The target was the energy transducer TonB from Algoriphagus, and the binder was a nanobody (VHH). The starting design had no reliably predicted position on the target. All structures and changes in binding described here were computed, not measured.

Target sequence: MKRVLRTSFTFLLTLGMMIYGVNALAQESTVSATEAHTLEQMPEPPGGMKDWMFSHLAKNLRYPETARDKGIEGTVIVKFIVEKDGSISEAQILRGIGGGCDEEAIRVLQLSPKWKAGVKDGATVRTEMRLPIRFKLG

Starting design: EVQLVESGGGLVQAGGSLRLFCAASGFSLKLYSIAWLRQAPGKRREWVALITTNGRTKYADSVKDRFTISRDNAKNTVSLQMNSLKPEDTAIYFCARGEPEDYSLWGQGTQVTVSS

Residues are numbered sequentially along each chain, not by an antibody scheme.

## Step 1: Glu99Asp

The Glu99Asp variant's predicted affinity for the target increased. The nanobody now took up a defined position, with Asp99 in CDR3 forming a salt bridge to target Lys79 and a hydrogen bond to target Gln92. Aspartate keeps the negative charge on a shorter side chain, which may have placed it better against these strand residues. This variant became the current lead.

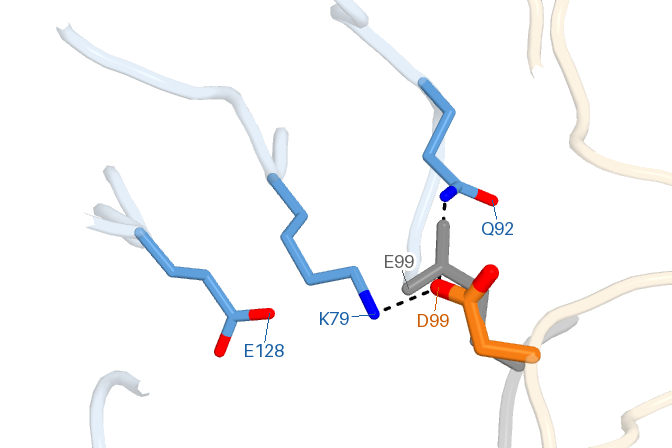
Glu99Asp with target Lys79, Gln92 and Glu128, showing the old side chain in gray, the new one in orange and target residues in blue. These views use one predicted model apiece and draw its polar contacts as dashes; the discussion ignores those that don't recur across predictions.

## Step 2: Leu31Ala and Thr52Tyr

Swapped into the current lead, Leu31Ala and Thr52Tyr severely impaired predicted binding. Leu31 in CDR1 had made a backbone-to-backbone hydrogen bond with target Ile93 and nestled against Ile93 and the target's helix residues Asp102, Glu103 and Ile106. Thr52 in CDR2 had rested against target Glu90. The variant could not be placed reliably, perhaps because alanine covered too little surface, tyrosine was too bulky, or both.

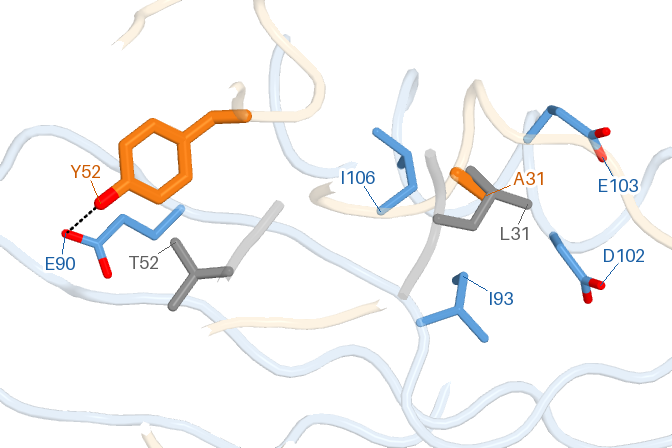
Leu31Ala and Thr52Tyr with target Glu90, Ile93, Asp102, Glu103 and Ile106.

## Step 3: Leu31Pro and Tyr32Ile

When Leu31Pro and Tyr32Ile were introduced, the prediction was much looser binding. Both original CDR1 residues had lain against target Ile93, and no dependable binding arrangement remained. Proline lacks an amide hydrogen and restricts the backbone, so it may have disrupted the pairing with Ile93, although losing the neighboring aromatic ring could also have mattered.

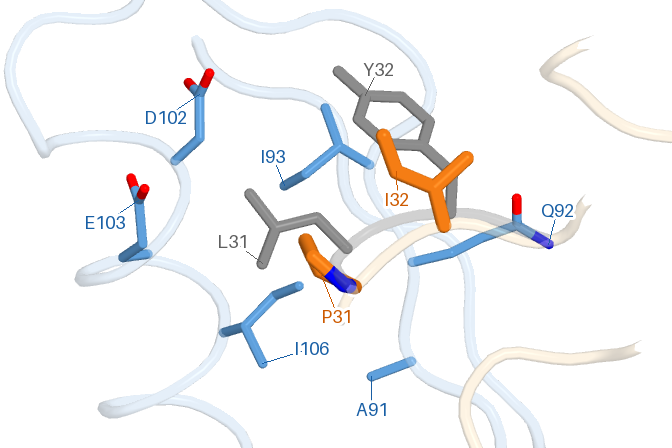
Leu31Pro and Tyr32Ile, overlaid on the earlier pose, with target Ala91, Gln92, Ile93, Asp102, Glu103 and Ile106.

## Step 4: Leu31Asp

The model suggested that Leu31Asp left affinity far lower than before. The nanobody again lost its defined position, this time through a single mutation. A carboxylate was probably a poor match for a patch that combines the target's nonpolar Ile93 and Ile106 with its acidic Asp102 and Glu103.

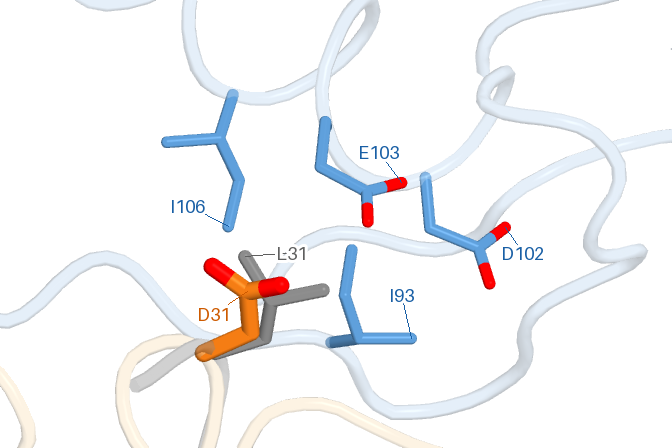
Leu31Asp, overlaid on the earlier pose, with target Ile93, Asp102, Glu103 and Ile106.

## Step 5: Ser33His

All told, the Ser33His variant was predicted to bind more strongly. Ser33 in CDR1 had hydrogen-bonded to target Gln92 through both backbone and side chain. Histidine kept the backbone bond and settled against target Glu90 and Gln92. The binder also shifted, bringing its Glu101 into a salt bridge with target Lys79, though near the like-charged target Glu128. The added packing and the new charge pair may both have helped, and His33 was carried forward.

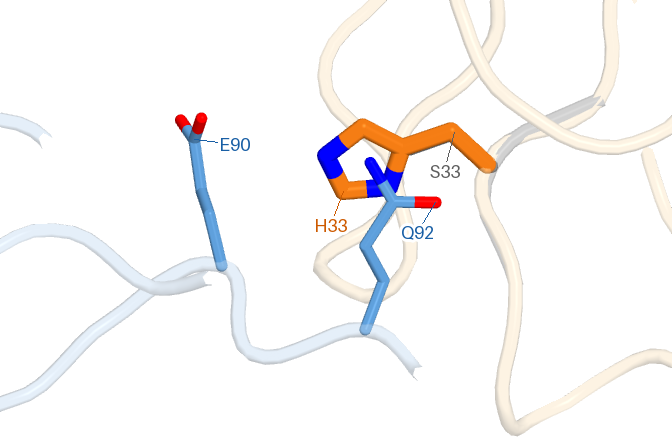
Ser33His with target Glu90 and Gln92, the old binder overlaid on the new pose.

## Step 6: Leu31Ile

The Leu31Ile variant's computed affinity rose. Like leucine, isoleucine paired its backbone with target Ile93 and sat against target Ile93, Asp102, Glu103 and Ile106, so the contacts did not explain the gain. Branching closer to the backbone may have suited the local shape. Ile31 joined the current lead.

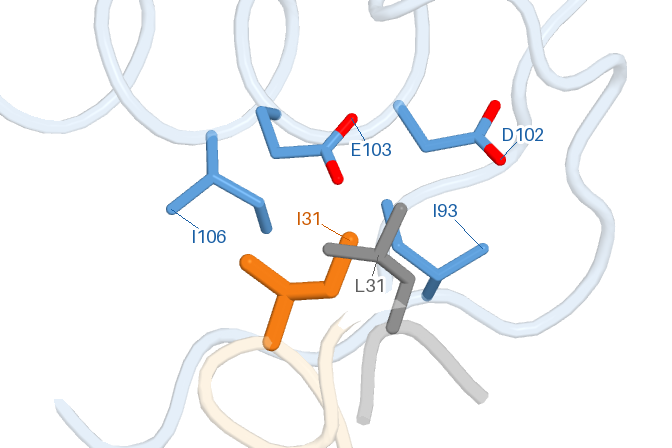
Leu31Ile with target Ile93, Asp102, Glu103 and Ile106.

## Step 7: Arg56His

Placed in the current lead, Arg56His impaired modelled binding. Arg56 in CDR2 had formed a salt bridge with target Glu90, despite lying near the positive target Arg126. Histidine, shorter and mostly neutral, made only a hydrogen bond to Glu90, and the binder moved. The salt bridge seemed to be worth more than any relief from repulsion.

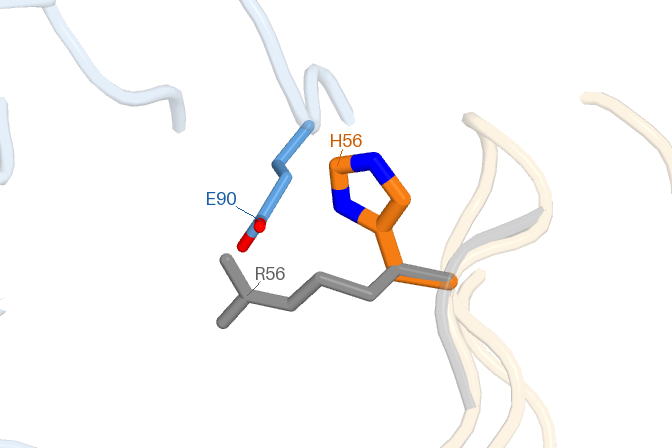
Arg56His with target Glu90, the old binder overlaid on the new pose.

## Step 8: Glu101Leu

Introducing Glu101Leu gave looser predicted binding. In the current lead, Glu101 in CDR3 formed salt bridges with target Lys79 and Arg130. Leucine found no lasting contact, and the pose changed. These basic strand residues appeared to favor an acidic partner, even with target Glu128 nearby.

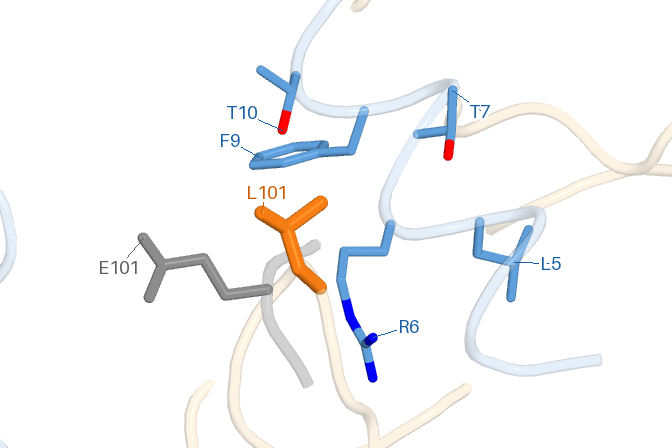
Glu101Leu with target Leu5, Arg6, Thr7, Phe9 and Thr10, the old binder overlaid on the new pose.

## Step 9: Thr53Ile

According to the model, Thr53Ile left affinity much lower than before. Thr53 in CDR2 had hydrogen-bonded to the backbone of target Ala91 while fitting against Ala91 and Gln92. With isoleucine, no convincing complex emerged. Both side chains are beta-branched, so the missing hydroxyl or the extra bulk was the likely cause.

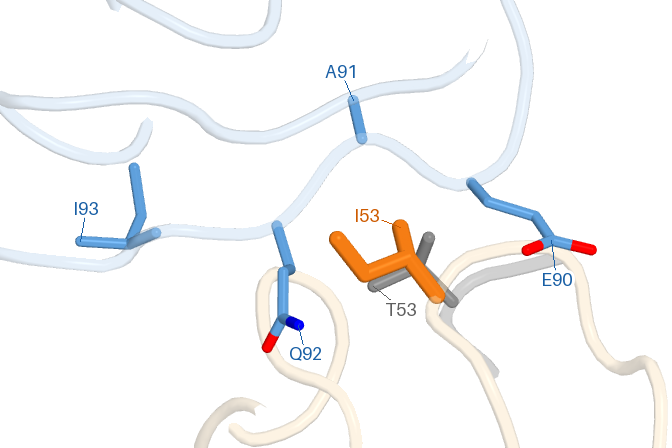
Thr53Ile, overlaid on the earlier pose, with target Glu90, Ala91, Gln92 and Ile93.

## Step 10: Lys58Tyr

Overall, the Lys58Tyr variant was predicted to bind more weakly. Lys58 in CDR2 had no persistent target contact, and tyrosine only grazed target Glu90. The binder shifted and its Arg56 gained a salt bridge with target Glu83, so the contacts did not account for the decline. Losing a positive charge near an acidic surface was one possible reason.

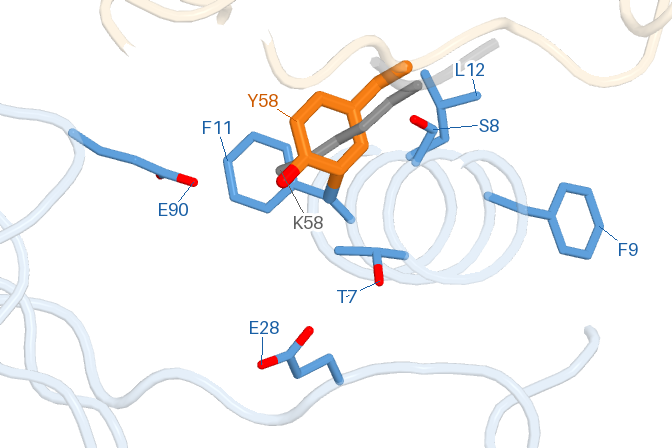
Lys58Tyr with target Thr7, Ser8, Phe9, Phe11, Leu12, Glu28 and Glu90.

## Step 11: Arg56Gln

The Arg56Gln variant's predicted affinity decreased. The salt bridge to target Glu90 gave way to glancing contact with target Glu90 and Arg126, and the binder changed position. As with histidine, a polar side chain without a full positive charge appeared unable to stand in for arginine.

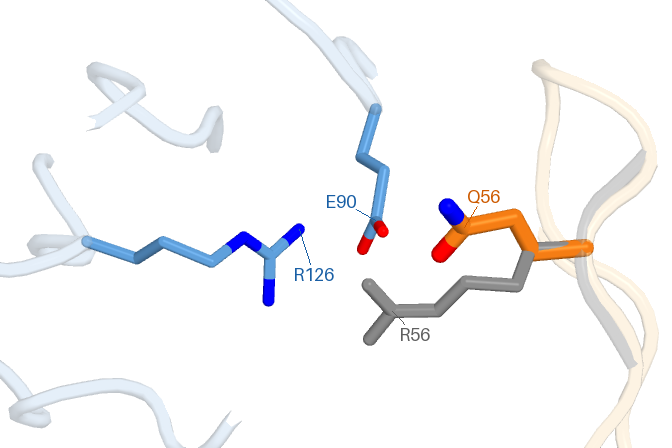
Arg56Gln with target Glu90 and Arg126, the old binder overlaid on the new pose.

## Step 12: Ile31Pro and Gly98Ile

Added to the current lead, Ile31Pro and Gly98Ile sharply weakened computed binding. Ile31 had supplied backbone pairing and packing around target Ile93, whereas Gly98 in CDR3 had only brushed target Gln92. The variant had no trustworthy placement. This echoed the earlier proline result, but neither variant isolated proline, and a bulky residue in place of glycine could have distorted CDR3.

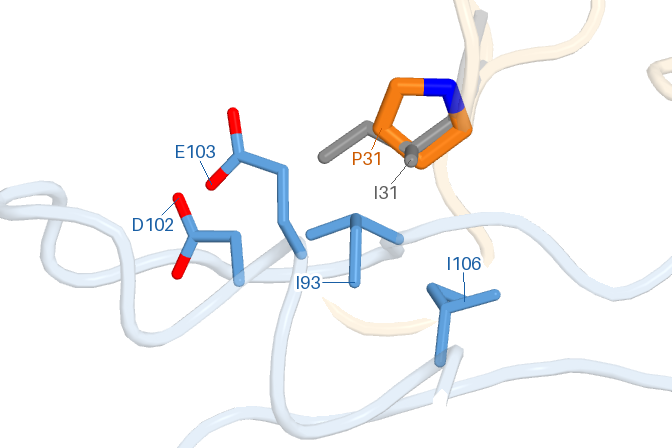
Ile31Pro, overlaid on the earlier pose, with target Ile93, Asp102, Glu103 and Ile106.

## Step 13: Thr52Asn

With Thr52Asn introduced, predicted binding was far looser. Asparagine lay against target Glu90 just as threonine had, leaving the large loss unexplained by the contacts. Threonine's compact, branched shape may have helped to organize CDR2.

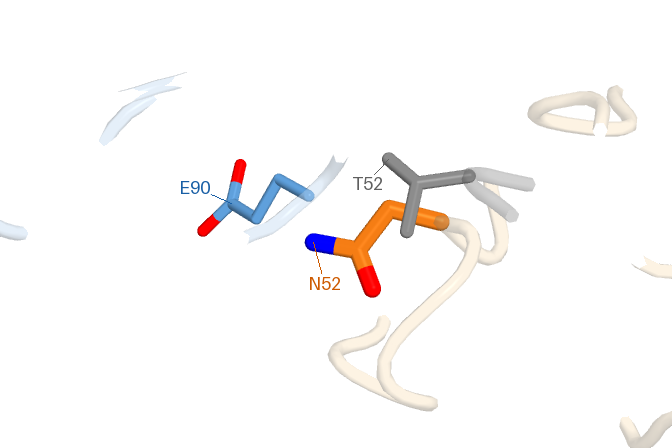
Thr52Asn with target Glu90.

## Step 14: Ile34Met and Asn54Gly

The model suggested that Ile34Met and Asn54Gly together left affinity higher than before. Position 34 in CDR1 had no stable target contact with either side chain. In CDR2, Asn54 had hydrogen-bonded to the backbone of target Glu90. Gly54 instead bonded to Glu90 through its own backbone, and binder Thr52 gained a hydrogen bond to the same residue. Glycine may have let the loop fit more closely, though methionine could have contributed indirectly. Both mutations were kept.

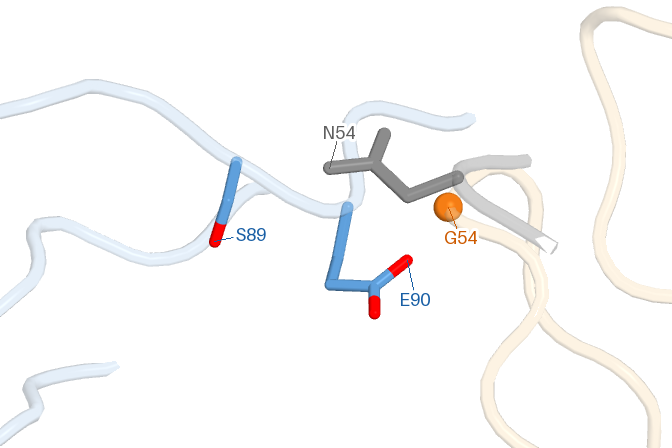
Asn54Gly with target Ser89 and Glu90.

## Step 15: Ile31Val and Gly54Arg

Taken together, Ile31Val and Gly54Arg gave a variant expected to bind much more weakly. Valine retained isoleucine's contacts, but Arg54 lost the bond to target Glu90 and found no steady partner. Binder Thr52 also let go of Glu90, and binder Thr53 no longer packed against target Ala91. The binder's Asp102 gained salt bridges with target Lys79 and Arg130 and packing with target Leu94, evidently too little to compensate. The losses pointed to a disturbed CDR2, without excluding a cost from the smaller valine.

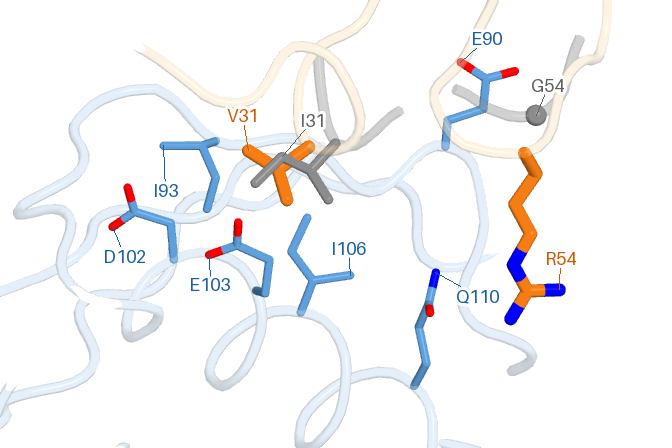
Ile31Val and Gly54Arg with target Glu90, Ile93, Asp102, Glu103, Ile106 and Gln110.

## Step 16: Ile31Tyr and Asp102Asn

Modelled affinity fell for the variant carrying Ile31Tyr and Asp102Asn. Tyrosine kept the backbone bond and the packing with target Ile93, Glu103 and Ile106, but lost contact with target Asp102. In the binder's CDR3, Asn102 rested against target Leu94, which aspartate had scarcely reached. The aromatic ring may have fitted less well, or the lost negative charge may have mattered.

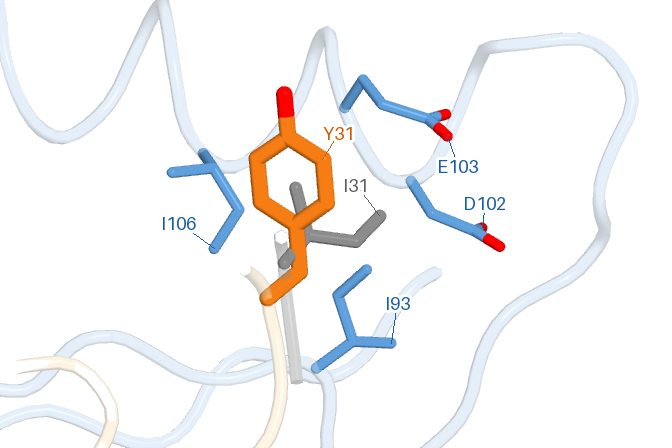
Ile31Tyr with target Ile93, Asp102, Glu103 and Ile106.

## Step 17: Asp102Gly

Swapped into the current lead, Asp102Gly greatly impaired predicted binding. The binder's Asp102 had made only faint contact with target Leu94, yet with glycine the nanobody had no well-defined position. So light a contact did not explain this, and greater CDR3 flexibility or the loss of charge may have been responsible.

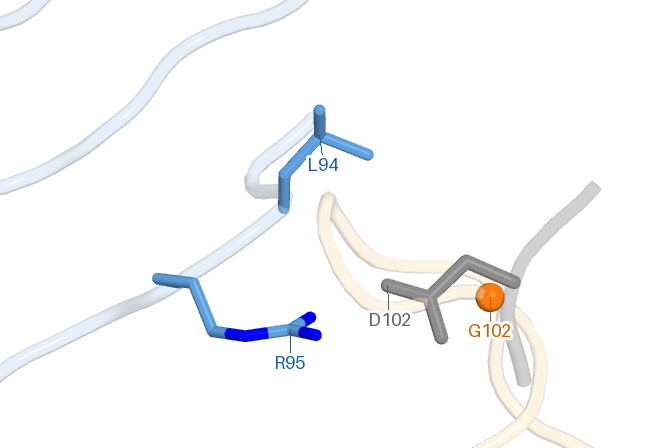
Asp102Gly, overlaid on the earlier pose, with target Leu94 and Arg95.

## The final design

The best design came from step 14 and carried Leu31Ile, Ser33His, Ile34Met, Asn54Gly and Glu99Asp. It was predicted to bind far better than the starting design, with moderate confidence in the modelled interface.

Final sequence: EVQLVESGGGLVQAGGSLRLFCAASGFSLKIYHMAWLRQAPGKRREWVALITTGGRTKYADSVKDRFTISRDNAKNTVSLQMNSLKPEDTAIYFCARGDPEDYSLWGQGTQVTVSS

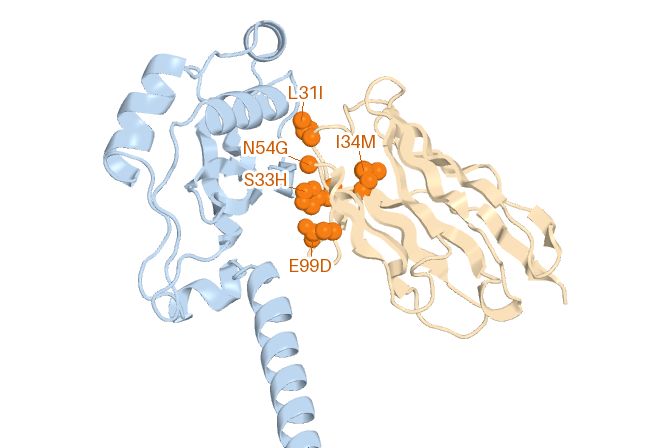
The whole final complex, with the target in pale blue, the binder in pale orange and the side chains that differ from the start as orange spheres.

## What this target wants from a binder

In CDR1, the predictions favored a branched, nonpolar residue at position 31, with isoleucine preferred over leucine. It paired with the backbone of target Ile93 and covered the adjoining helix. Beside it, Tyr32 lay against target Ile93, and His33 offered target Glu90 and Gln92 packing that serine had not.

In CDR2, they favored compact residues around the target's Glu90 and Ala91 loop: threonines at 52 and 53 for hydrogen bonds and packing, and glycine at 54, whose gain was seen only alongside Met34. Position 56 did best with the long, positive arginine, which in the final design bridged to target Glu83 and Glu90.

In CDR3, they favored acidic side chains, with Asp99 meeting target Lys79 and Gln92, and Glu101 meeting target Lys79 and Arg130. The binder's Asp102 and, in CDR2, Lys58 were worth retaining despite little direct contact.

The predictions argued against aspartate at binder position 31, asparagine at 52, isoleucine at 53, glycine at 102, and removing the charge at 56 or 101. Alanine, proline, valine or tyrosine at 31, isoleucine at 32, and bulky residues at 52, 54 or 98 also appeared in poorer designs, but only in paired mutations, so their individual costs remained uncertain.